The target was the DNA repair protein Rad50 from Arcobacteraceae, possibly a single domain of it, and the binder was an antibody Fv.

Target sequence: MITIQMKLKDIIEKIMIPESKTFLNELDEMINNNTSTDDDLEAKKDMEYFLEELQTILKTIDNNQLNDKEAEEIYEKINFMLEMHHNEHLDNEI

Starting heavy and light chains: VH: EVQLVESGGGLVKPGGSLKLSCAASGFTFSDWPMSWVRQTPEKRLELVAHILAVLGAKYYPDTVKGRFTISRDNAKNTLYLQMSSLKSEDTAMYYCTRDSGELGGLDYWGQGTTLTVSS VL: DIVMTQSHKFMSTSVGDRVSITCKASQDIGSDLAWYQQRPGQSPKLLIYSASSRYTGVPDRFTGSGSGTDFTFTISSVQAEDLAVYYCQQSYDVIGTFGGGTKLEIK

A model of the two together, with the target as the first chain:
């Protein structure tokens, strides 16, 4: 049986966290090479807060603090964010 | 300067509903988890709702789960608490609070707004 | 739920005394504990986070210690303005529960 909590944990662990860490590494490279902008520094701060939020959600899944309805709402938001990211790629490719 | 200003408290009959608002200013609201904390007439403190900053995951203690809903509008820098099926034991001062995140603790508190549930 | 217990509801002291307030958690919470001060007619204020770290602007006379289940908040030399109720709160869980409070009375 695959629960919504298992789907949510999976997408967070396998997609959201790795992609966020990859983005942070790219920002860190720009900072270390003195090619970063003020926008890049703000993006780093925002992504660090987002990673903290993802870890909190994982902890609350493990502690059975997130019921089916709450987990579905978060899962839908994540899929919406991924859909928007995909649409931005399509727009840029055109 | 960080400011949190609650509004919407009042007198409500048992079984009624009320929505609280909290206007936030002086910080980047969208970066911070937020909570509602109530203080009973006996001076006991209880966190009754917590909401995360970006994904908006919502958490409640069993005392209010199913009756209270926390929400936020990051574009308006506003936190909300929708309360329904109110009971006399919900009578309290309700505080809007900012969660300090990694530091641990509620580092800013509003002045509070009073809910009285009485016949 | 993690139950936070402050065994003394009231404590009486004099200006210049050292006073300690205790808080016990029903399970190991590491160092995830905060202390708040609430003066009469005011909202609570964060004094200590992570068991022992003073929040910005908090005087040196306020200290926190402990880890695991047993925590202590100490005022090294009580002043008249320290008349307040002091609360602990665990920050280990996403729903951070509070102790019942300890009212410090100054003679």

The site was largely helical. It combined acidic target residues (Glu42, Asp46, Glu52, Glu53), a hydrophobic patch (Phe50, Ile57, Ile74, Ile78) and a polar edge around Lys59, Thr60 and Gln65. Residues are numbered sequentially along each chain, without an antibody numbering scheme.

All structures and binding outcomes here were computed rather than measured, and reflect how a structure prediction model judged the interface. Each round altered the best design so far, called the incumbent, and was compared with it.

## Round 1

Heavy-chain Asp31 to Glu, together with light-chain Tyr92 to Gly, left predicted binding about the same. The longer acid in CDR-H1 still lay against target Tyr49 and near the like charges of Glu42 and Asp46. Gly92 kept the hydrogen bond to target Lys59, which came from the backbone and needed no ring. The starting design remained the incumbent.

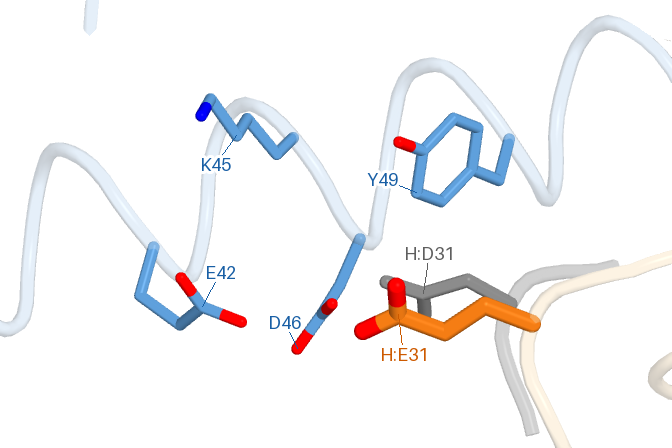
Heavy-chain Asp31 to Glu near target Glu42, Asp46 and Tyr49, with the old side chain gray, the new one orange and target residues blue. These views use one predicted model apiece and draw its polar contacts as dashes; the text goes by what most predictions agree on, which may be fewer bonds.

## Round 2

With heavy-chain Gly56 to Ser and light-chain Tyr92 to Phe, computed binding held roughly level. Gly56 in CDR-H2 had only grazed target Glu53, whereas serine formed a hydrogen bond to target Lys77. Phe92 preserved the backbone bond to target Lys59. The added bond brought the pair no evident advantage, and neither change was kept.

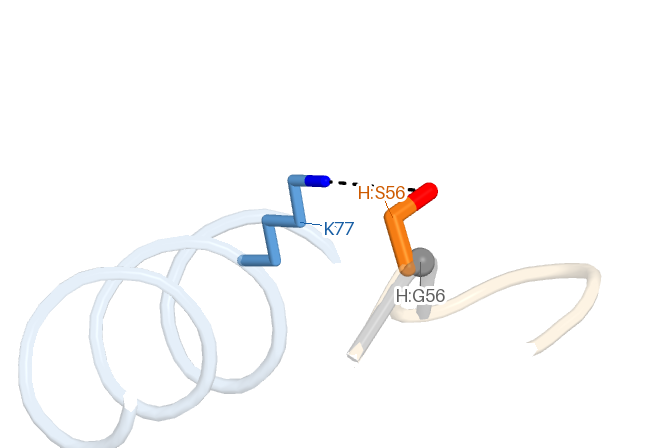
Heavy-chain Gly56 to Ser beside target Lys77.

## Round 3

Light-chain Val94 to Leu was expected to give a weaker binder. Valine in CDR-L3 had rested against target Thr60, while leucine met Thr56 instead. The shorter, beta-branched side chain probably fitted this spot better, and it stayed.

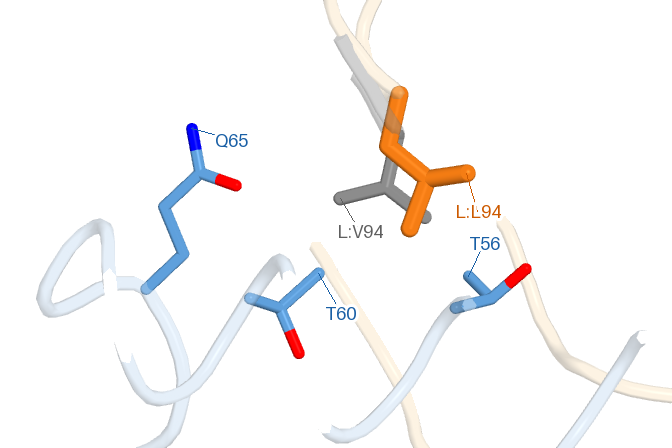
Light-chain Val94 to Leu among target Thr56, Thr60 and Gln65.

## Round 4

Heavy-chain Leu55 to Gln and Ala57 to Ile made predicted binding much weaker, and the variant could not be placed reliably on the target. Leu55 had reached into the target's hydrophobic patch, with Ala57 alongside against Ile57 and Ile74. A polar amide among those greasy side chains, crowding by isoleucine, or both could have been responsible. The pair was discarded.

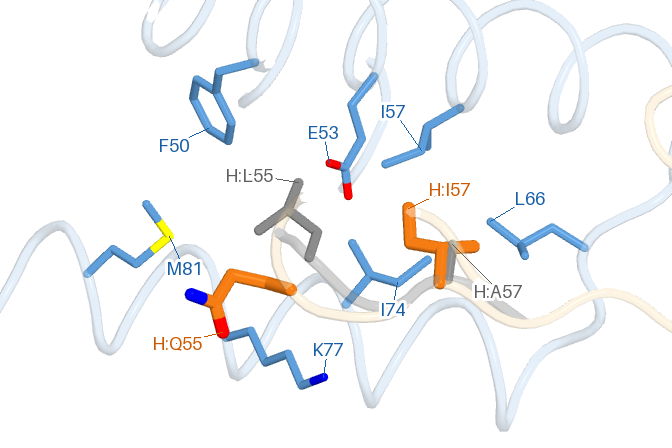
Heavy-chain Leu55 to Gln and Ala57 to Ile, laid onto the earlier pose, near target Phe50, Ile57 and Ile74.

## Round 5

Computed binding fell steeply after heavy-chain Lys58 to Leu and Tyr59 to Arg, leaving no trustworthy pose. Lys58 had only skimmed target Glu70, but Tyr59 had hydrogen-bonded to target Thr60 and nestled against it and Leu66. Losing the tyrosine seemed the likelier cause, although this round could not separate the changes. The incumbent stood.

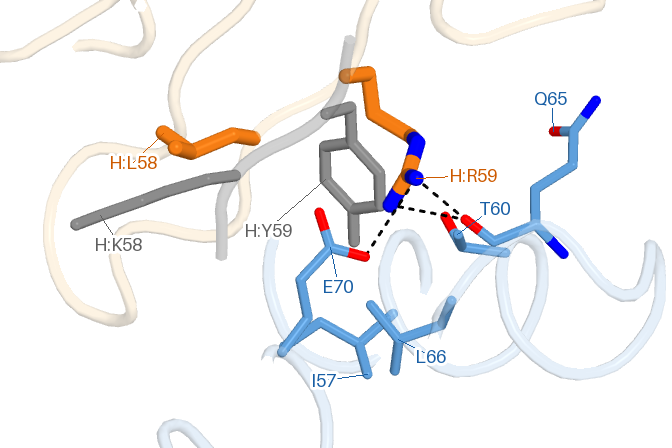
Heavy-chain Lys58 to Leu and Tyr59 to Arg near target Thr60, Leu66 and Glu70.

## Round 6

Heavy-chain Asp31 to Lys made predicted binding stronger. The aspartate had faced the negative charges of target Glu42 and Asp46, and lysine formed salt bridges with both. Turning repulsion into attraction, which the earlier glutamate could not do, apparently outweighed the lost contacts of position 31 with target Tyr49 and heavy-chain Leu55 with target Glu53. This variant became the incumbent.

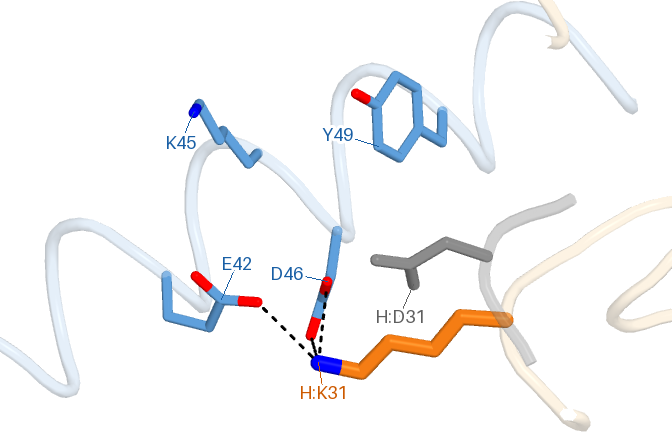
Heavy-chain Asp31 to Lys beside target Glu42, Lys45, Asp46 and Tyr49.

## Round 7

The variant with heavy-chain Tyr59 to Phe was expected to be a far weaker binder. Without the hydroxyl, the ring still touched target Thr60 but lost its hydrogen bond there and its contacts with Gln65 and Leu66. Heavy-chain Leu55 also parted from target Ile74 and Ile78, and light-chain Asp93 from target Gln65. The hydroxyl seemed to help seat the wider interface, so tyrosine was retained.

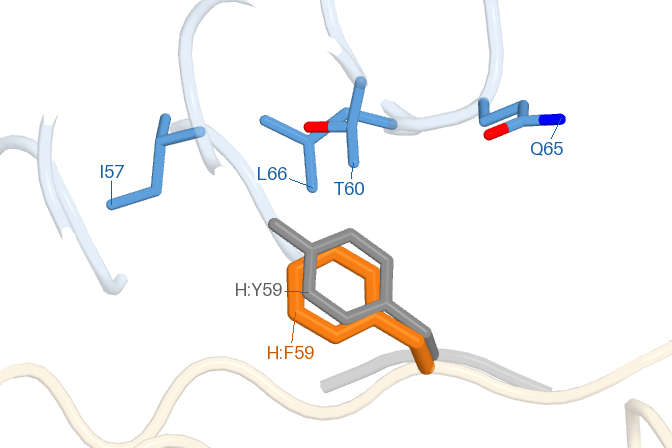
Heavy-chain Tyr59 to Phe near target Thr60, Gln65 and Leu66.

## Round 8

Heavy-chain Leu55 to Phe made little difference to predicted binding. The ring kept leucine's contacts in the hydrophobic patch and its backbone hydrogen bond to target Glu53, and extended to target Leu54 and Met81. The patch apparently had room for an aromatic group without rewarding the extra bulk. Leucine stayed.

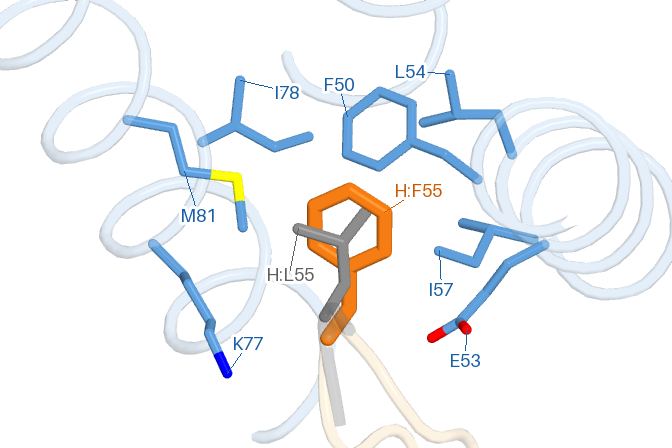
Heavy-chain Leu55 to Phe among target Phe50, Leu54, Ile57, Ile78 and Met81.

## Round 9

Light-chain Tyr92 to Trp, combined with Asp93 to Asn, sent computed binding sharply down. Both lost their hydrogen bonds, the backbone of 92 to target Lys59 and residue 93 to target Gln65, and made only glancing contact. Heavy-chain Ala53 also lost its bond to target Glu53. The bulky indole or the neutralized acid may have unsettled CDR-L3, and neither was adopted.

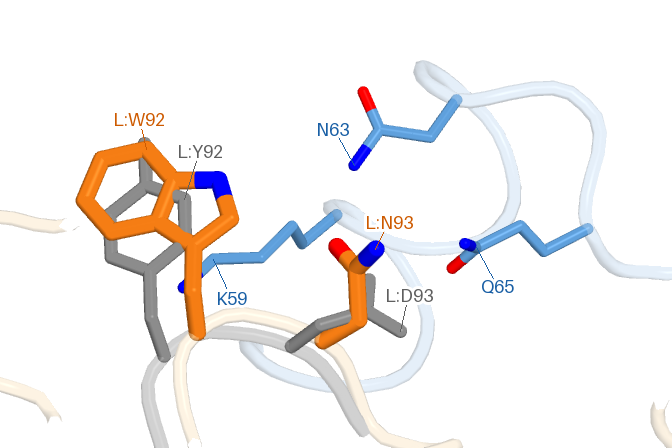
Light-chain Tyr92 to Trp and Asp93 to Asn near target Lys59, Asn63 and Gln65.

## Round 10

After heavy-chain Gly101 to Pro, the design was expected to be a stronger binder. Contacts did not explain this, since glycine had merely brushed target Glu52 and proline made no lasting contact. Proline restricts the backbone and may have held CDR-H3 in a useful shape. It joined Lys31 in the new incumbent.

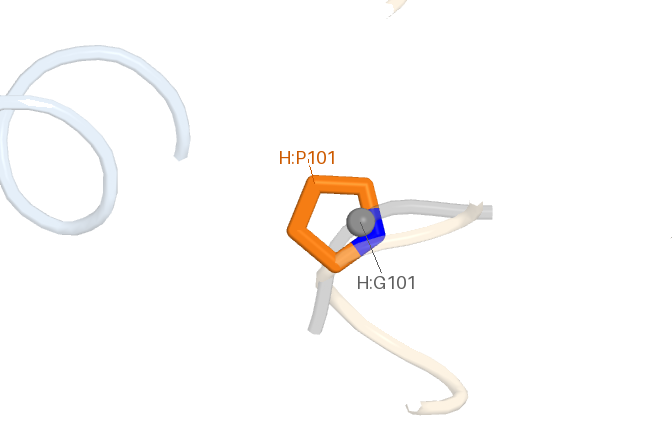
Heavy-chain Gly101 to Pro, with no target residue close enough to be drawn.

## Round 11

Predicted binding was essentially unchanged by heavy-chain Ser100 to Asn. Neither residue engaged the target consistently. Nearby in CDR-H3, heavy-chain Glu102 gained a salt bridge with target Lys45, but no clear benefit followed, and serine was kept.

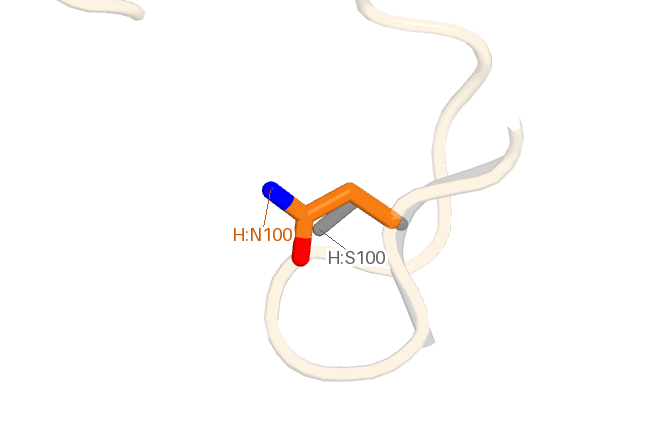
Heavy-chain Ser100 to Asn, with no target residue within drawing range.

## Round 12

With heavy-chain Leu55 to Met, computed binding went down. Methionine reached target Met81 but gave up the contact with Ile74 and a backbone hydrogen bond to Lys77, while heavy-chain Lys31 fitted less closely against target Asp46. Leucine and phenylalanine had both touched target Ile74, suggesting that a slim, flexible chain filled the patch less well. The change was dropped.

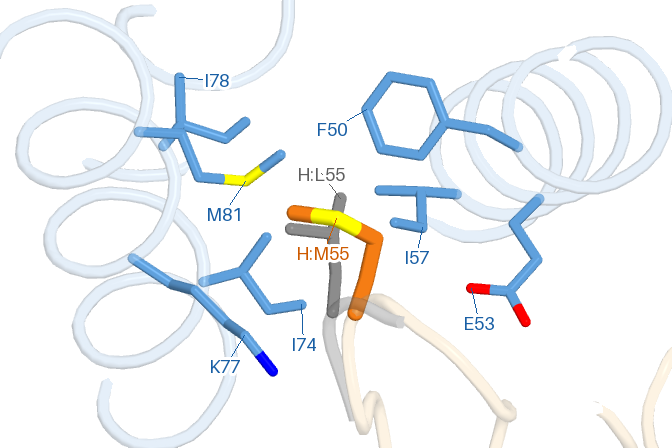
Heavy-chain Leu55 to Met among target Phe50, Ile57, Ile74, Ile78 and Met81.

## Round 13

Heavy-chain Tyr59 to Thr left predicted binding far weaker. Threonine offered a hydroxyl but was probably too short to deliver it, making only faint contact with target Thr60 and Gln65. Heavy-chain Leu55 again withdrew from target Ile74 and Ile78. The incumbent was unchanged.

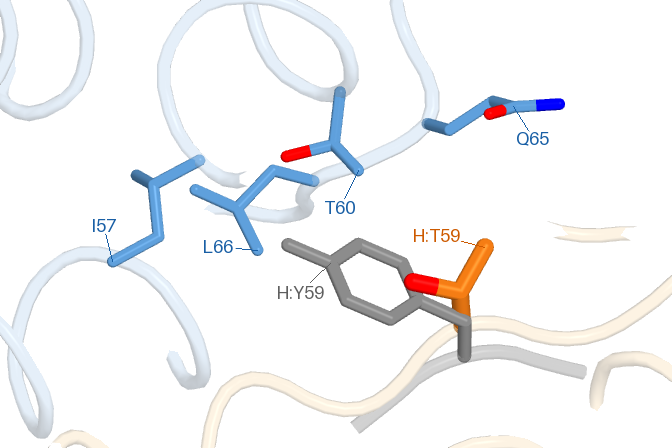
Heavy-chain Tyr59 to Thr near target Thr60, Gln65 and Leu66.

## Round 14

Heavy-chain Leu52 to Gly and Ala53 to Glu were together expected to give a much weaker binder, and no dependable pose emerged. Leu52 had lain across target Glu53, Thr56 and Ile57, and the backbone of Ala53 had hydrogen-bonded to target Glu53. Removing that packing and adding an acid near an acidic surface could each have hurt. Both changes were set aside.

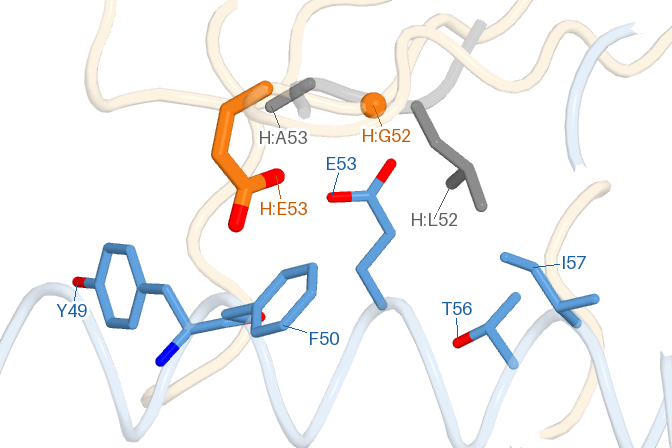
Heavy-chain Leu52 to Gly and Ala53 to Glu near target Glu53, Thr56 and Ile57.

## Round 15

Computed binding dropped heavily with heavy-chain Tyr59 to Gly, and the model found no convincing arrangement of the complex. Glycine had nothing to replace the hydrogen bond to target Thr60 or the ring's contacts with Gln65 and Leu66. Tyrosine remained.

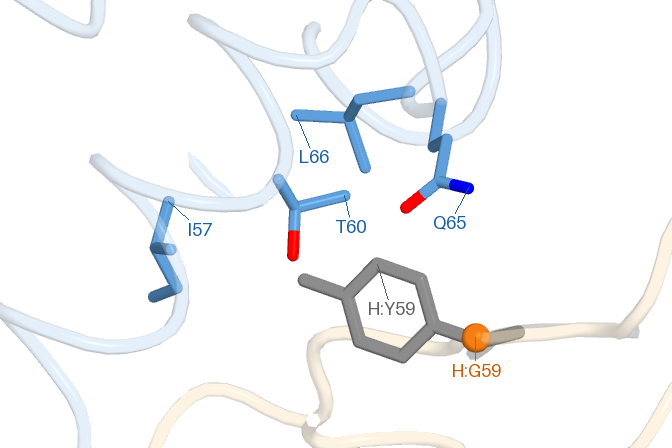
Heavy-chain Tyr59 to Gly near target Ile57, Thr60, Gln65 and Leu66.

## Round 16

When heavy-chain Gly56 to Glu was paired with Glu102 to Asp, computed binding went up. Glu56 formed a salt bridge with target Lys77, which glycine had scarcely reached. Asp102 kept the incumbent's hydrogen bond to target Tyr49 and settled against that residue, though near the like charge of Glu52. In the framework, heavy-chain Lys65 gained a salt bridge with target Glu70. Better charge pairing plausibly helped, but neither change could be credited alone. Both entered the incumbent.

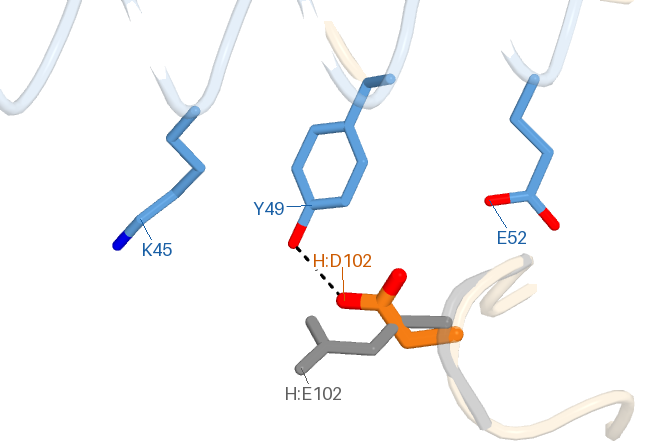
Heavy-chain Glu102 to Asp beside target Lys45, Tyr49 and Glu52.

## Round 17

Heavy-chain Tyr59 to Trp made predicted binding much weaker. The indole touched target Thr56 and Thr60 but lost the hydrogen bond and the contacts with Gln65 and Leu66. Heavy-chain Leu52, Leu55 and Ala57 each lost some packing too, as though the larger ring had displaced CDR-H2. The incumbent stayed.

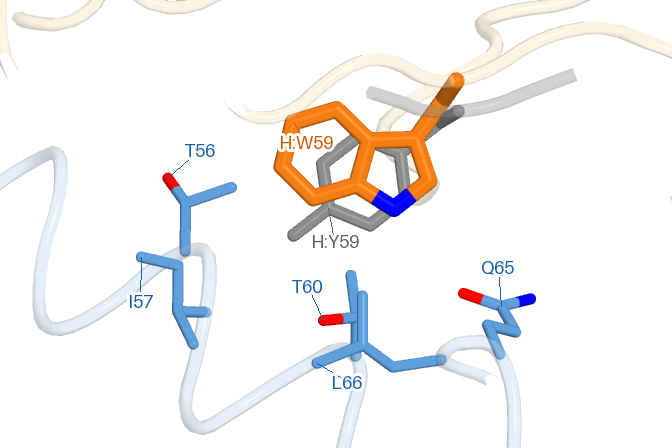
Heavy-chain Tyr59 to Trp among target Thr56, Thr60, Gln65 and Leu66.

## Round 18

Light-chain Asp93 to Glu was expected to yield a weaker binder. The longer acid lost the hydrogen bond to target Gln65 and only grazed Lys59, and heavy-chain Tyr59 also lost touch with target Gln65. Since charge was conserved, reach and geometry probably mattered. Aspartate was retained.

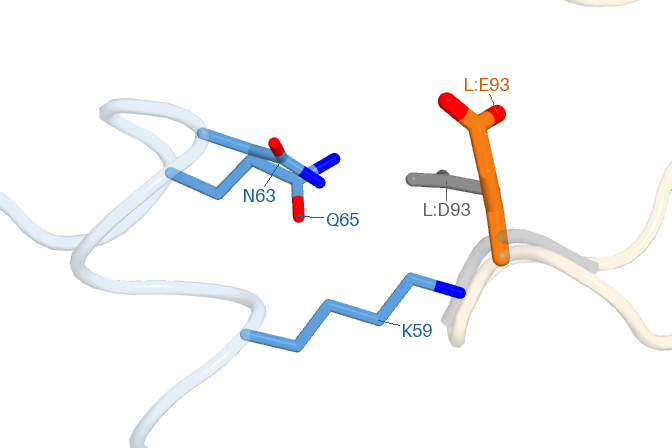
Light-chain Asp93 to Glu near target Lys59, Asn63 and Gln65.

## The final design

The best design came from round 16 and carried heavy-chain Asp31 to Lys, Gly56 to Glu, Gly101 to Pro and Glu102 to Asp. Its interface was modelled with confidence, and its predicted binding was far stronger than that of the start.

Final heavy and light chains: VH: EVQLVESGGGLVKPGGSLKLSCAASGFTFSKWPMSWVRQTPEKRLELVAHILAVLEAKYYPDTVKGRFTISRDNAKNTLYLQMSSLKSEDTAMYYCTRDSPDLGGLDYWGQGTTLTVSS VL: DIVMTQSHKFMSTSVGDRVSITCKASQDIGSDLAWYQQRPGQSPKLLIYSASSRYTGVPDRFTGSGSGTDFTFTISSVQAEDLAVYYCQQSYDVIGTFGGGTKLEIK

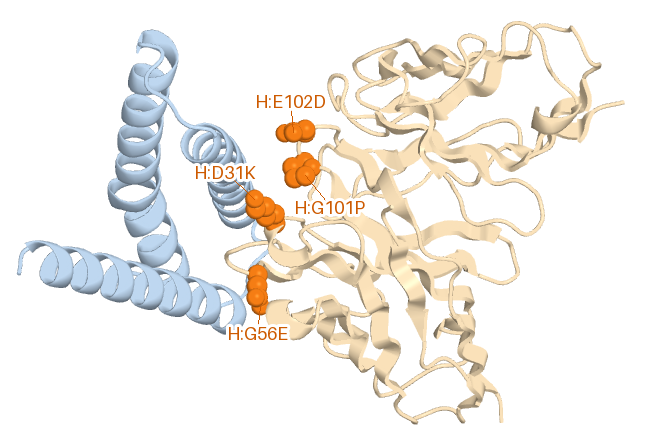
The whole final complex, with the target pale blue, the binder pale orange and side chains that differ from the start as orange spheres.

The predictions favored an interface built around CDR-H2. Heavy-chain Leu52, Val54, Leu55 and Ala57 covered the target's hydrophobic patch and its surroundings, while the backbone at 53 to 55 hydrogen-bonded to target Glu53. Heavy-chain position 55 suited leucine or phenylalanine better than methionine. Heavy-chain 59 called for tyrosine, whose ring and hydroxyl together fitted target Thr60, Gln65 and Leu66.

Around that core, they favored a positive charge at heavy-chain 31 facing target Glu42 and Asp46, proline at 101 and, as a pair, glutamate at 56 facing target Lys77 with aspartate at 102 beside target Tyr49. Light-chain Asp93 and Val94 were best left short, while position 92 bonded through its backbone and appeared to tolerate glycine or phenylalanine. The predictions argued against an acid at heavy-chain 31, any tested replacement of heavy-chain Tyr59, longer side chains at light-chain 93 or 94, and paired changes that stripped hydrophobic packing from CDR-H2 or hydrogen bonds from CDR-L3.